# Fitting a minibinder to an AsnC-type protein

The starting design is an 87-residue minibinder set against an HTH AsnC-type domain-containing protein from Candidatus Thorarchaeota. The structures and outcomes described here are all computed predictions, with no binding measurements behind them.

Target sequence: MAKKHRPVAADEIDLKILEMLQEDSKLGIQTIAERIGKGISTVHARVKSLEDRGFIKKWCAILNPELLDRSTLALIFVTIRYRVPGKDEILSQKQFCEEISKHPFVQEVFVLGGQYDVFLKVRTKDTAEMNRFITEFLRELPAVDRTLTMFVMDSYLESLALGHLSGTP

Starting design: GPARAFRFRIGDRRLQFDFDDDDLTQARVDAAFERIVALIEDYHRRHPHLRHDEPTGIRIDEGPPKGDRALLFALAQRVMDYAKANR

Computed backbone of the complex, before any changes:
């Protein structure tokens, strides 16, 4: 079990570093140090510590889907069945979500507590490929009952950023 | 109840087309497209200052597992292409 010291979180210096890194992760240590008014060795140690403590989960590039032939985005809502019709076997929602999570077109899988049971964010080349994803993969899974597809017509913001981390005015 | 639905929205205007297994045909889809284009054009005529900025919405309710839905996804592509070309 990973035990963390619960009363201590990232301090204000740490939070300022995290804010800058989530805006531009290619910033050098020297640039970060200059902007927050701290020594280079201090910032270097803080970034290392933030990584080791798990505040930074992953370093990766954010890609432009339109330039990579992934121009169609849909949000898909799924209702699941817990039993195969005519059988007593109970279907695993966890196994279903794990299987969907492996598909390369799927960006997000969330379990919901409402009218629908699972939410998917899916990117494909076009609507024909989206239809094939739904019919040839998604609806072939035994737990899938109904699907609802909402195409994203405009995207104003897609972000994993956490705002308002530091108290800096 | 039934079925499959194609829903289109622009601003406060909306159209819905419901389809059963027997009536999802190319002719029905072509008629739906014509009505959607007419709605877009009417909206832009009534709201000329919004012509290039008003977002549209497309929703497909695929219904139960059976049945071919390719015509509905093709309709979605046609509407997306039209709306993009006329923004």

The binder's third strand pairs with a target strand, its Ile58, Ile60 and Glu62 making backbone hydrogen bonds to the target's Phe151, Thr149 and Thr147. The following loop passes the target's Arg139, and the binder's second helix gathers Phe73, Ala76 and Met80 around Phe151. Throughout, residues numbered above 87 belong to the target, and all substitutions are in the binder.

## 1. Position 76

What happens with tyrosine in place of Ala76, which rests against the target's Phe151?

Predicted affinity is lower, so the starting sequence remains the working design. The variant has no reliable placement on the target, probably because the ring needs more room than this spot offers.

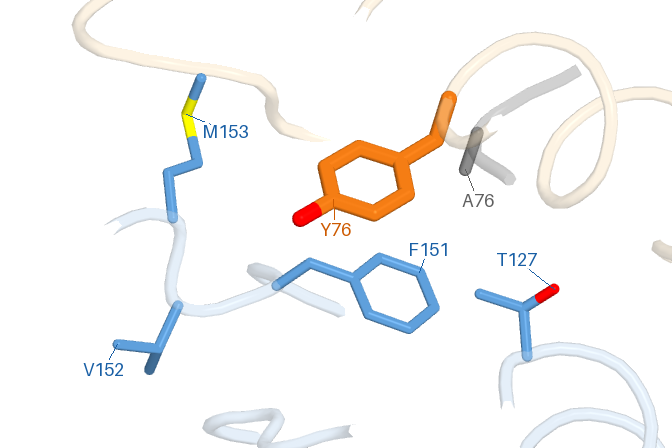
Tyrosine (orange) in place of Ala76 (gray), with the target's Thr127, Phe151 and Met153 in blue. Dashes in these pictures mark polar contacts in a single prediction; the discussion ignores those that don't recur across predictions.

## 2. Position 1

Does it matter if glutamine stands in place of Gly1, which has no lasting target contact?

Predicted affinity is essentially unchanged, and glycine stays. The glutamine only grazes Arg146, suggesting that this end of the binder contributes little.

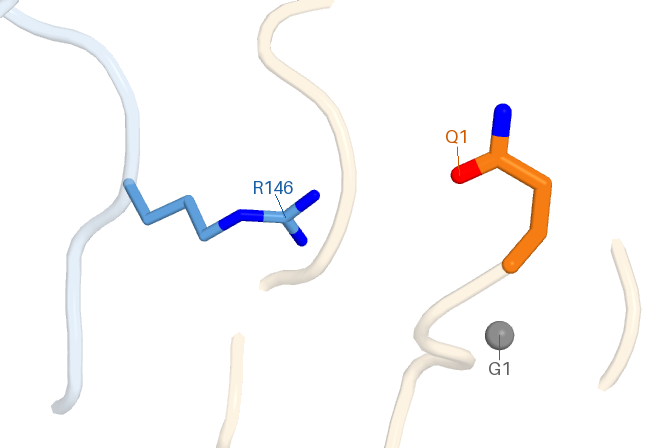
Glutamine in place of Gly1, with the target's Arg146.

## 3. Positions 64 and 65

What about threonine in place of Pro64 and alanine in place of Pro65? Pro64's backbone hydrogen-bonds to Arg139, which Pro65 just brushes.

Predicted affinity holds about level, and both prolines stay. Thr64 keeps the bond and meets Asp145 and Arg146, while Ala65's backbone also bonds to Arg139. Further hydrogen bonds form nearby, so added contacts alone do not guarantee a gain.

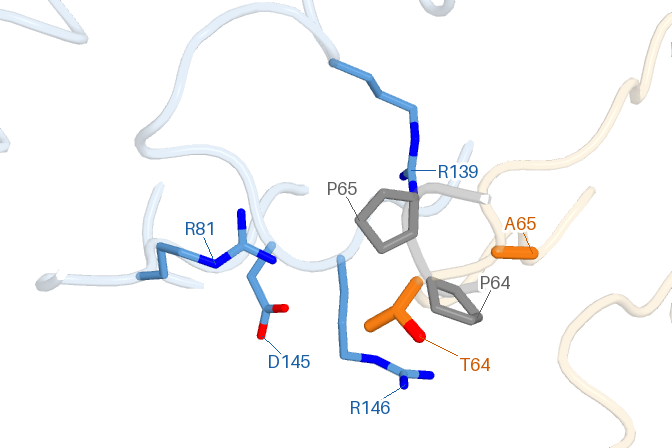
Threonine and alanine in place of Pro64 and Pro65, with the target's Arg139, Asp145 and Arg146.

## 4. Position 63

Gly63 hydrogen-bonds to Arg139 through its backbone, so what does histidine do in its place?

It lowers predicted affinity and is dropped. The binder's placement becomes uncertain, perhaps because the loop relies on glycine's small size or backbone freedom.

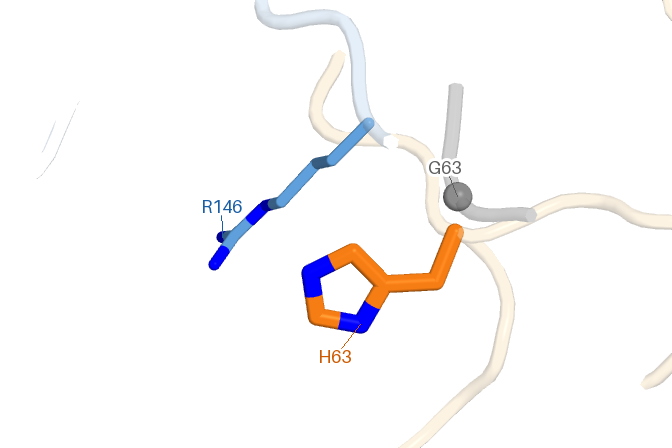
Histidine in place of Gly63, with the target's Arg146.

## 5. Position 59

How does glutamate fare in place of Arg59, which lies across Leu148 and Met150?

Predicted affinity is higher, and Glu59 enters the working design. It touches the same target residues, although the binder's Glu62 loses some contacts with Thr147 and Leu148. The contacts don't explain the gain; negative charge may suit a surface bearing Arg139 and Arg146.

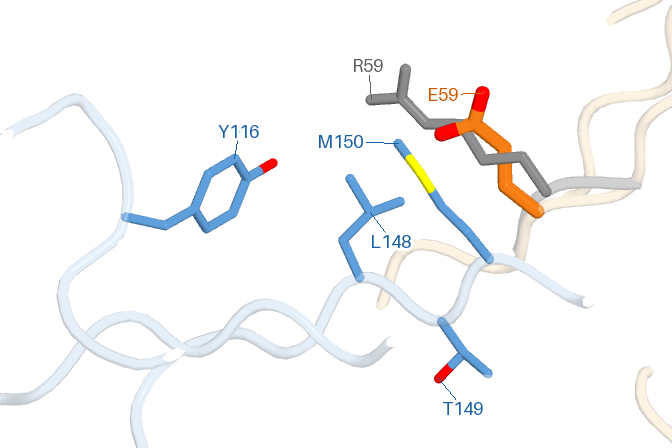
Glutamate in place of Arg59, with the target's Leu148 and Met150.

## 6. Position 59

And lysine in place of Glu59, against the same Leu148 and Met150?

Predicted affinity is far lower, so glutamate stays. Lysine keeps Met150 but loses Leu148. Since arginine also trails glutamate, positive charge is a likely liability here.

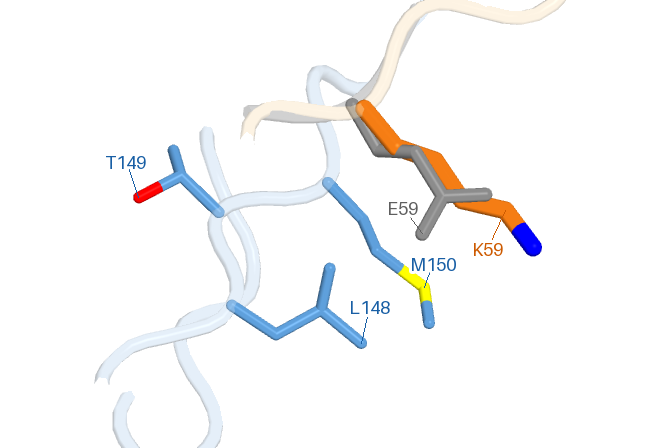
Lysine in place of Glu59, with the target's Leu148 and Met150.

## 7. Position 62

What comes of asparagine in place of Glu62, whose backbone pairs with Thr147?

The result is lower predicted affinity, and glutamate remains. The backbone bond survives, leaving no obvious cause, though asparagine is shorter and generally less suited to strands.

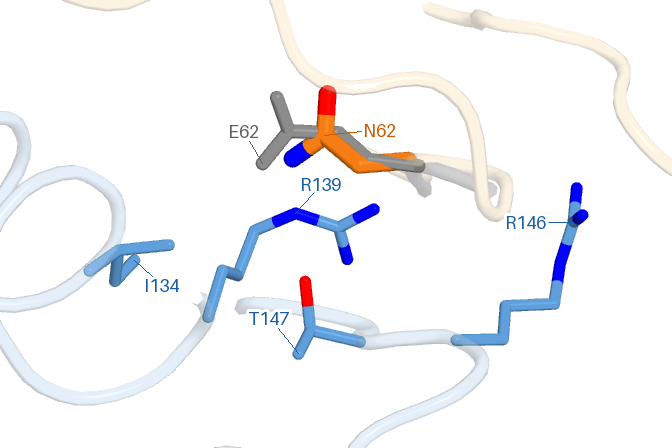
Asparagine in place of Glu62, with the target's Arg139 and Thr147.

## 8. Positions 70 and 76

What follows from asparagine in place of Ala70 and leucine in place of Ala76? The first alanine skims Asn131, and the second sits against Phe151.

Predicted affinity falls sharply, and neither is kept. No dependable binding arrangement emerges. Crowding at position 76 would fit the tyrosine result, but either substitution could contribute.

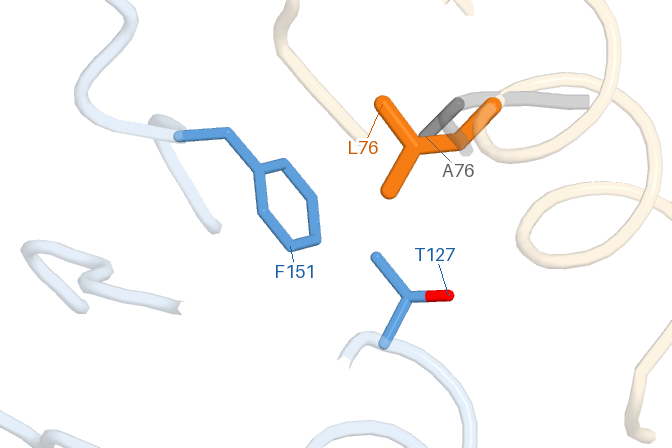
Leucine in place of Ala76, with the target's Thr127 and Phe151.

## 9. Positions 65 and 73

How does the binder respond to valine in place of both Pro65 and Phe73? Pro65 lightly touches Arg139, while Phe73 nestles among Thr127, Met130, Asn131, Ile134 and Phe151.

The pair gives much lower predicted affinity and is set aside. How this variant docks is unclear. Valine probably cannot fill the ring's largely hydrophobic site, although that substitution is not tested alone.

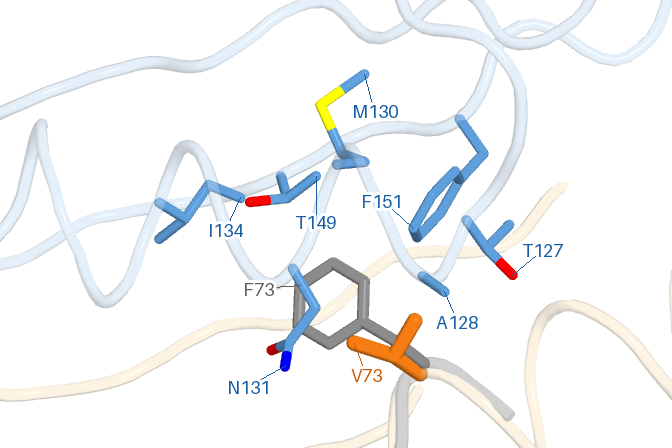
Valine in place of Phe73, with the target's Met130, Ile134 and Phe151.

## 10. Positions 63 and 76

What of lysine in place of Gly63, whose backbone bonds to Arg139, with phenylalanine in place of Ala76, beside Phe151?

Predicted affinity is far lower, and the working design stands. The modelled binder finds no convincing position. Both substitutions add bulk where a larger residue has already done poorly alone, so both may contribute.

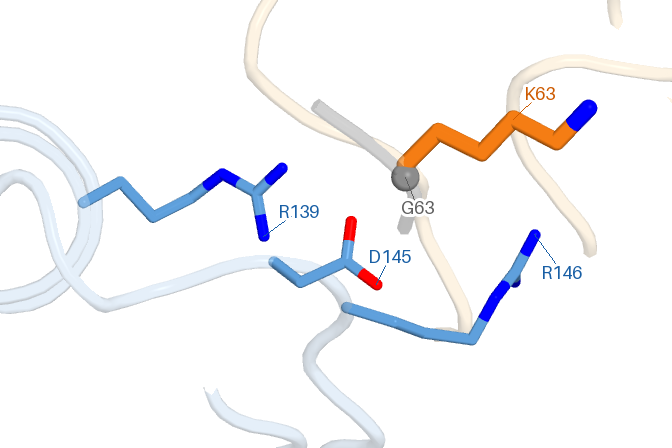
Lysine in place of Gly63, with the target's Arg139, Asp145 and Arg146.

## 11. Positions 70 and 80

What is the effect of glutamine in place of Ala70 and tyrosine in place of Met80? Ala70 grazes Asn131, and Met80 lies against Thr127, Phe151 and Met153.

A large drop in predicted affinity rules the pair out. Gln70 still only grazes Asn131, Tyr80 keeps just Met153, and the binder's Phe73 loses its packing against Thr127 and Met130. The rigid tyrosine may unseat the helix, but its share is not isolated.

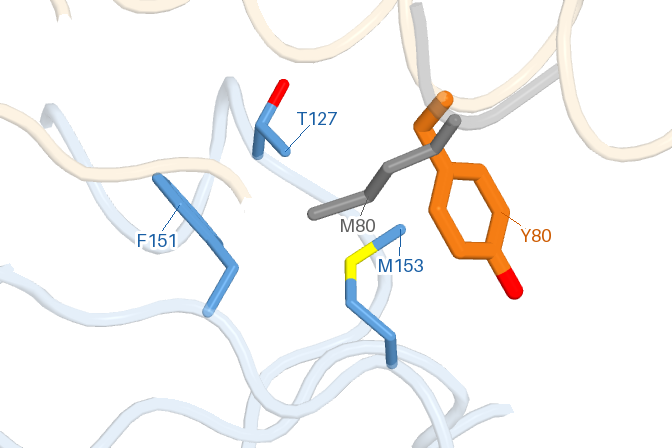
Tyrosine in place of Met80, with the target's Thr127, Phe151 and Met153.

## 12. Positions 62 and 63

How do aspartate in place of Glu62 and glutamine in place of Gly63 compare? The existing residues bond through their backbones to Thr147 and Arg139, respectively.

Predicted affinity comes out lower, and neither carries forward. Asp62 keeps the strand pairing, Gln63 trades the Arg139 bond for contact with Arg146, and the binder's Arg7 comes near Arg146. Losing glycine, shortening residue 62 and charge repulsion are all plausible costs.

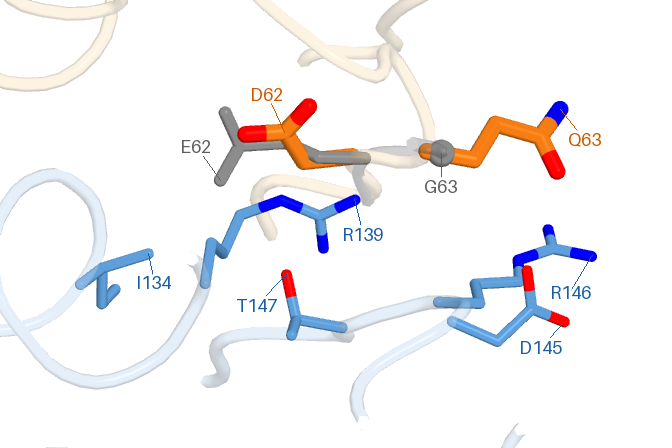
Aspartate and glutamine in place of Glu62 and Gly63, with the target's Arg139, Arg146 and Thr147.

## 13. Position 77

Gln77 hydrogen-bonds to both the backbone and side chain of Thr127, so what happens with glutamate in its place?

Predicted affinity is much lower, and glutamine stays. Glutamate holds the side-chain bond but loses the one to the target's backbone. The likely reason is that glutamine's amide can donate a hydrogen to a backbone carbonyl, whereas a carboxylate cannot.

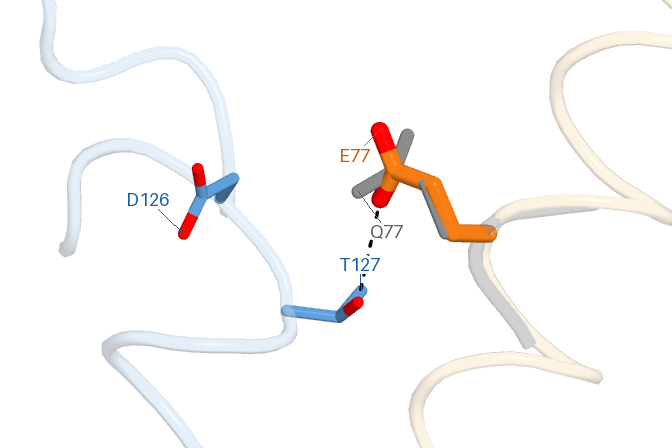
Glutamate in place of Gln77, with the target's Asp126 and Thr127.

## 14. Positions 61 and 62

What do tyrosine in place of Asp61 and histidine in place of Glu62 bring? Asp61 forms a salt bridge with Arg146 and touches Leu148, while Glu62 pairs with Thr147.

Together they lower predicted affinity and are dropped. Tyr61 meets Arg146 with a hydrogen bond instead of a salt bridge, and His62 adds contact with Arg139. Elsewhere in the binder, Glu59 loses Leu148 and Gln77 loses its bond to Thr127's backbone. Any of these losses could matter.

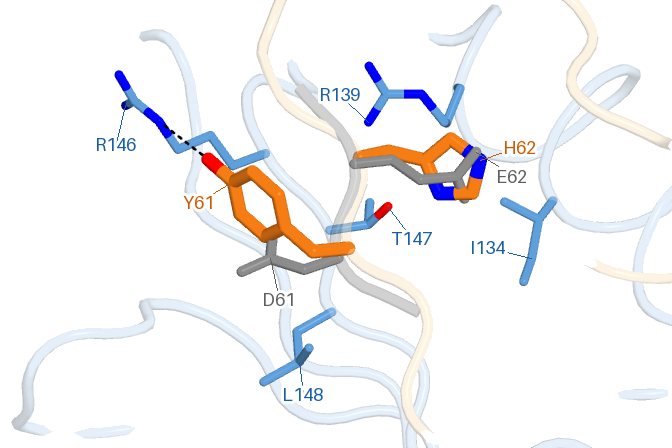
Tyrosine and histidine in place of Asp61 and Glu62, with the target's Arg139, Arg146 and Leu148.

## 15. Position 69

What does serine do in place of Arg69, a loop residue close to the target's Arg139?

Predicted affinity rises, and Ser69 joins the working design. Serine only brushes Asn131, but the binder's Lys66 now leans on Arg139 and its Pro64 on Asp145. Relief of repulsion between the arginines probably lets the loop settle.

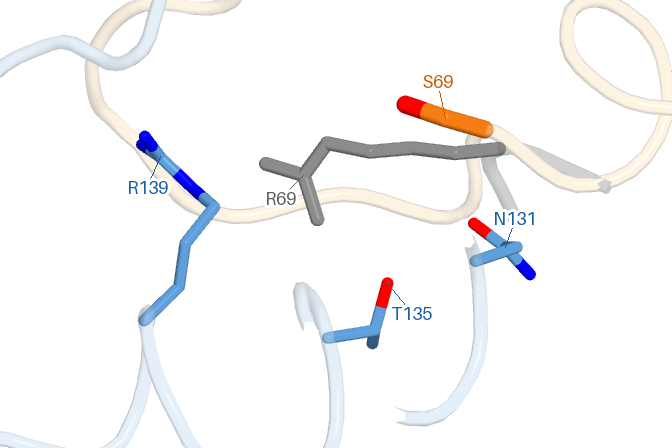
Serine in place of Arg69, with the target's Asn131, Thr135 and Arg139.

## 16. Positions 62 and 83

How about glutamine in place of Glu62 and leucine in place of Ala83? Glu62's backbone now bonds to Arg139 as well as Thr147, while Ala83 has no consistent target contact.

Predicted affinity is higher, and both are kept. Gln62 retains those bonds and rests against Arg139, Leu83 just reaches Met153, and the binder's Met80 loses contact with Thr127. Either new contact may help, but their effects cannot be separated.

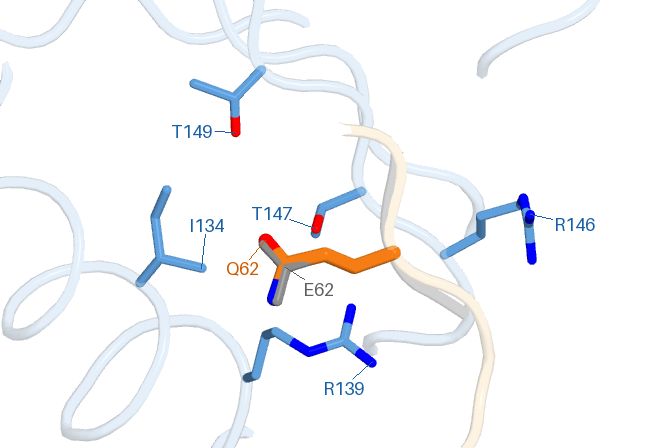
Glutamine in place of Glu62, with the target's Arg139 and Thr147.

## What does this target want from a binder?

The best design overall carries Glu59, Gln62, Ser69 and Leu83, and its predicted affinity is far higher than the starting design's.

Final design: GPARAFRFRIGDRRLQFDFDDDDLTQARVDAAFERIVALIEDYHRRHPHLRHDEPTGIEIDQGPPKGDSALLFALAQRVMDYLKANR

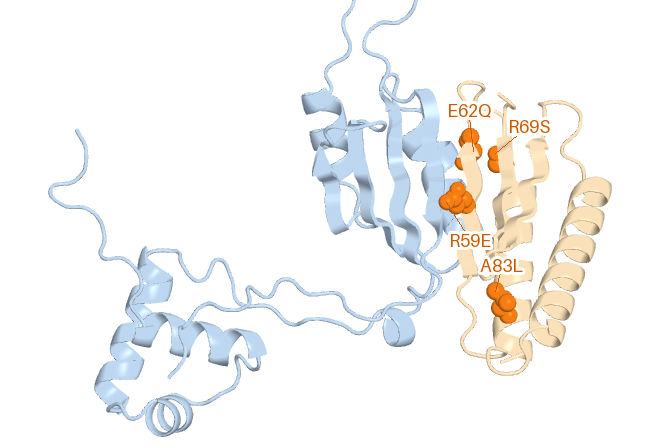
The final complex, with the target pale blue, the binder pale orange and side chains that differ from the start as orange spheres.

The predictions favor a binder whose residues 58 to 62 pair with the target's strand while a helix covers the patch around Phe151. On that helix they favor aromatic Phe73, small Ala76, flexible, hydrophobic Met80 and a hydrogen-bond donor, Gln77, facing Thr127. The evidence for positions 73 and 80 comes from paired substitutions.

Along the binder's strand, they favor glutamate at 59 and, less certainly, aspartate at 61 opposite Arg146. Glutamate or glutamine suits position 62, the latter tested only with Leu83. In the loop, they favor glycine at 63 and small, neutral serine at 69. The things to avoid, on these predictions, are positive charge at 59 or 69, bulk at 63 or 76, and a carboxylate at 77.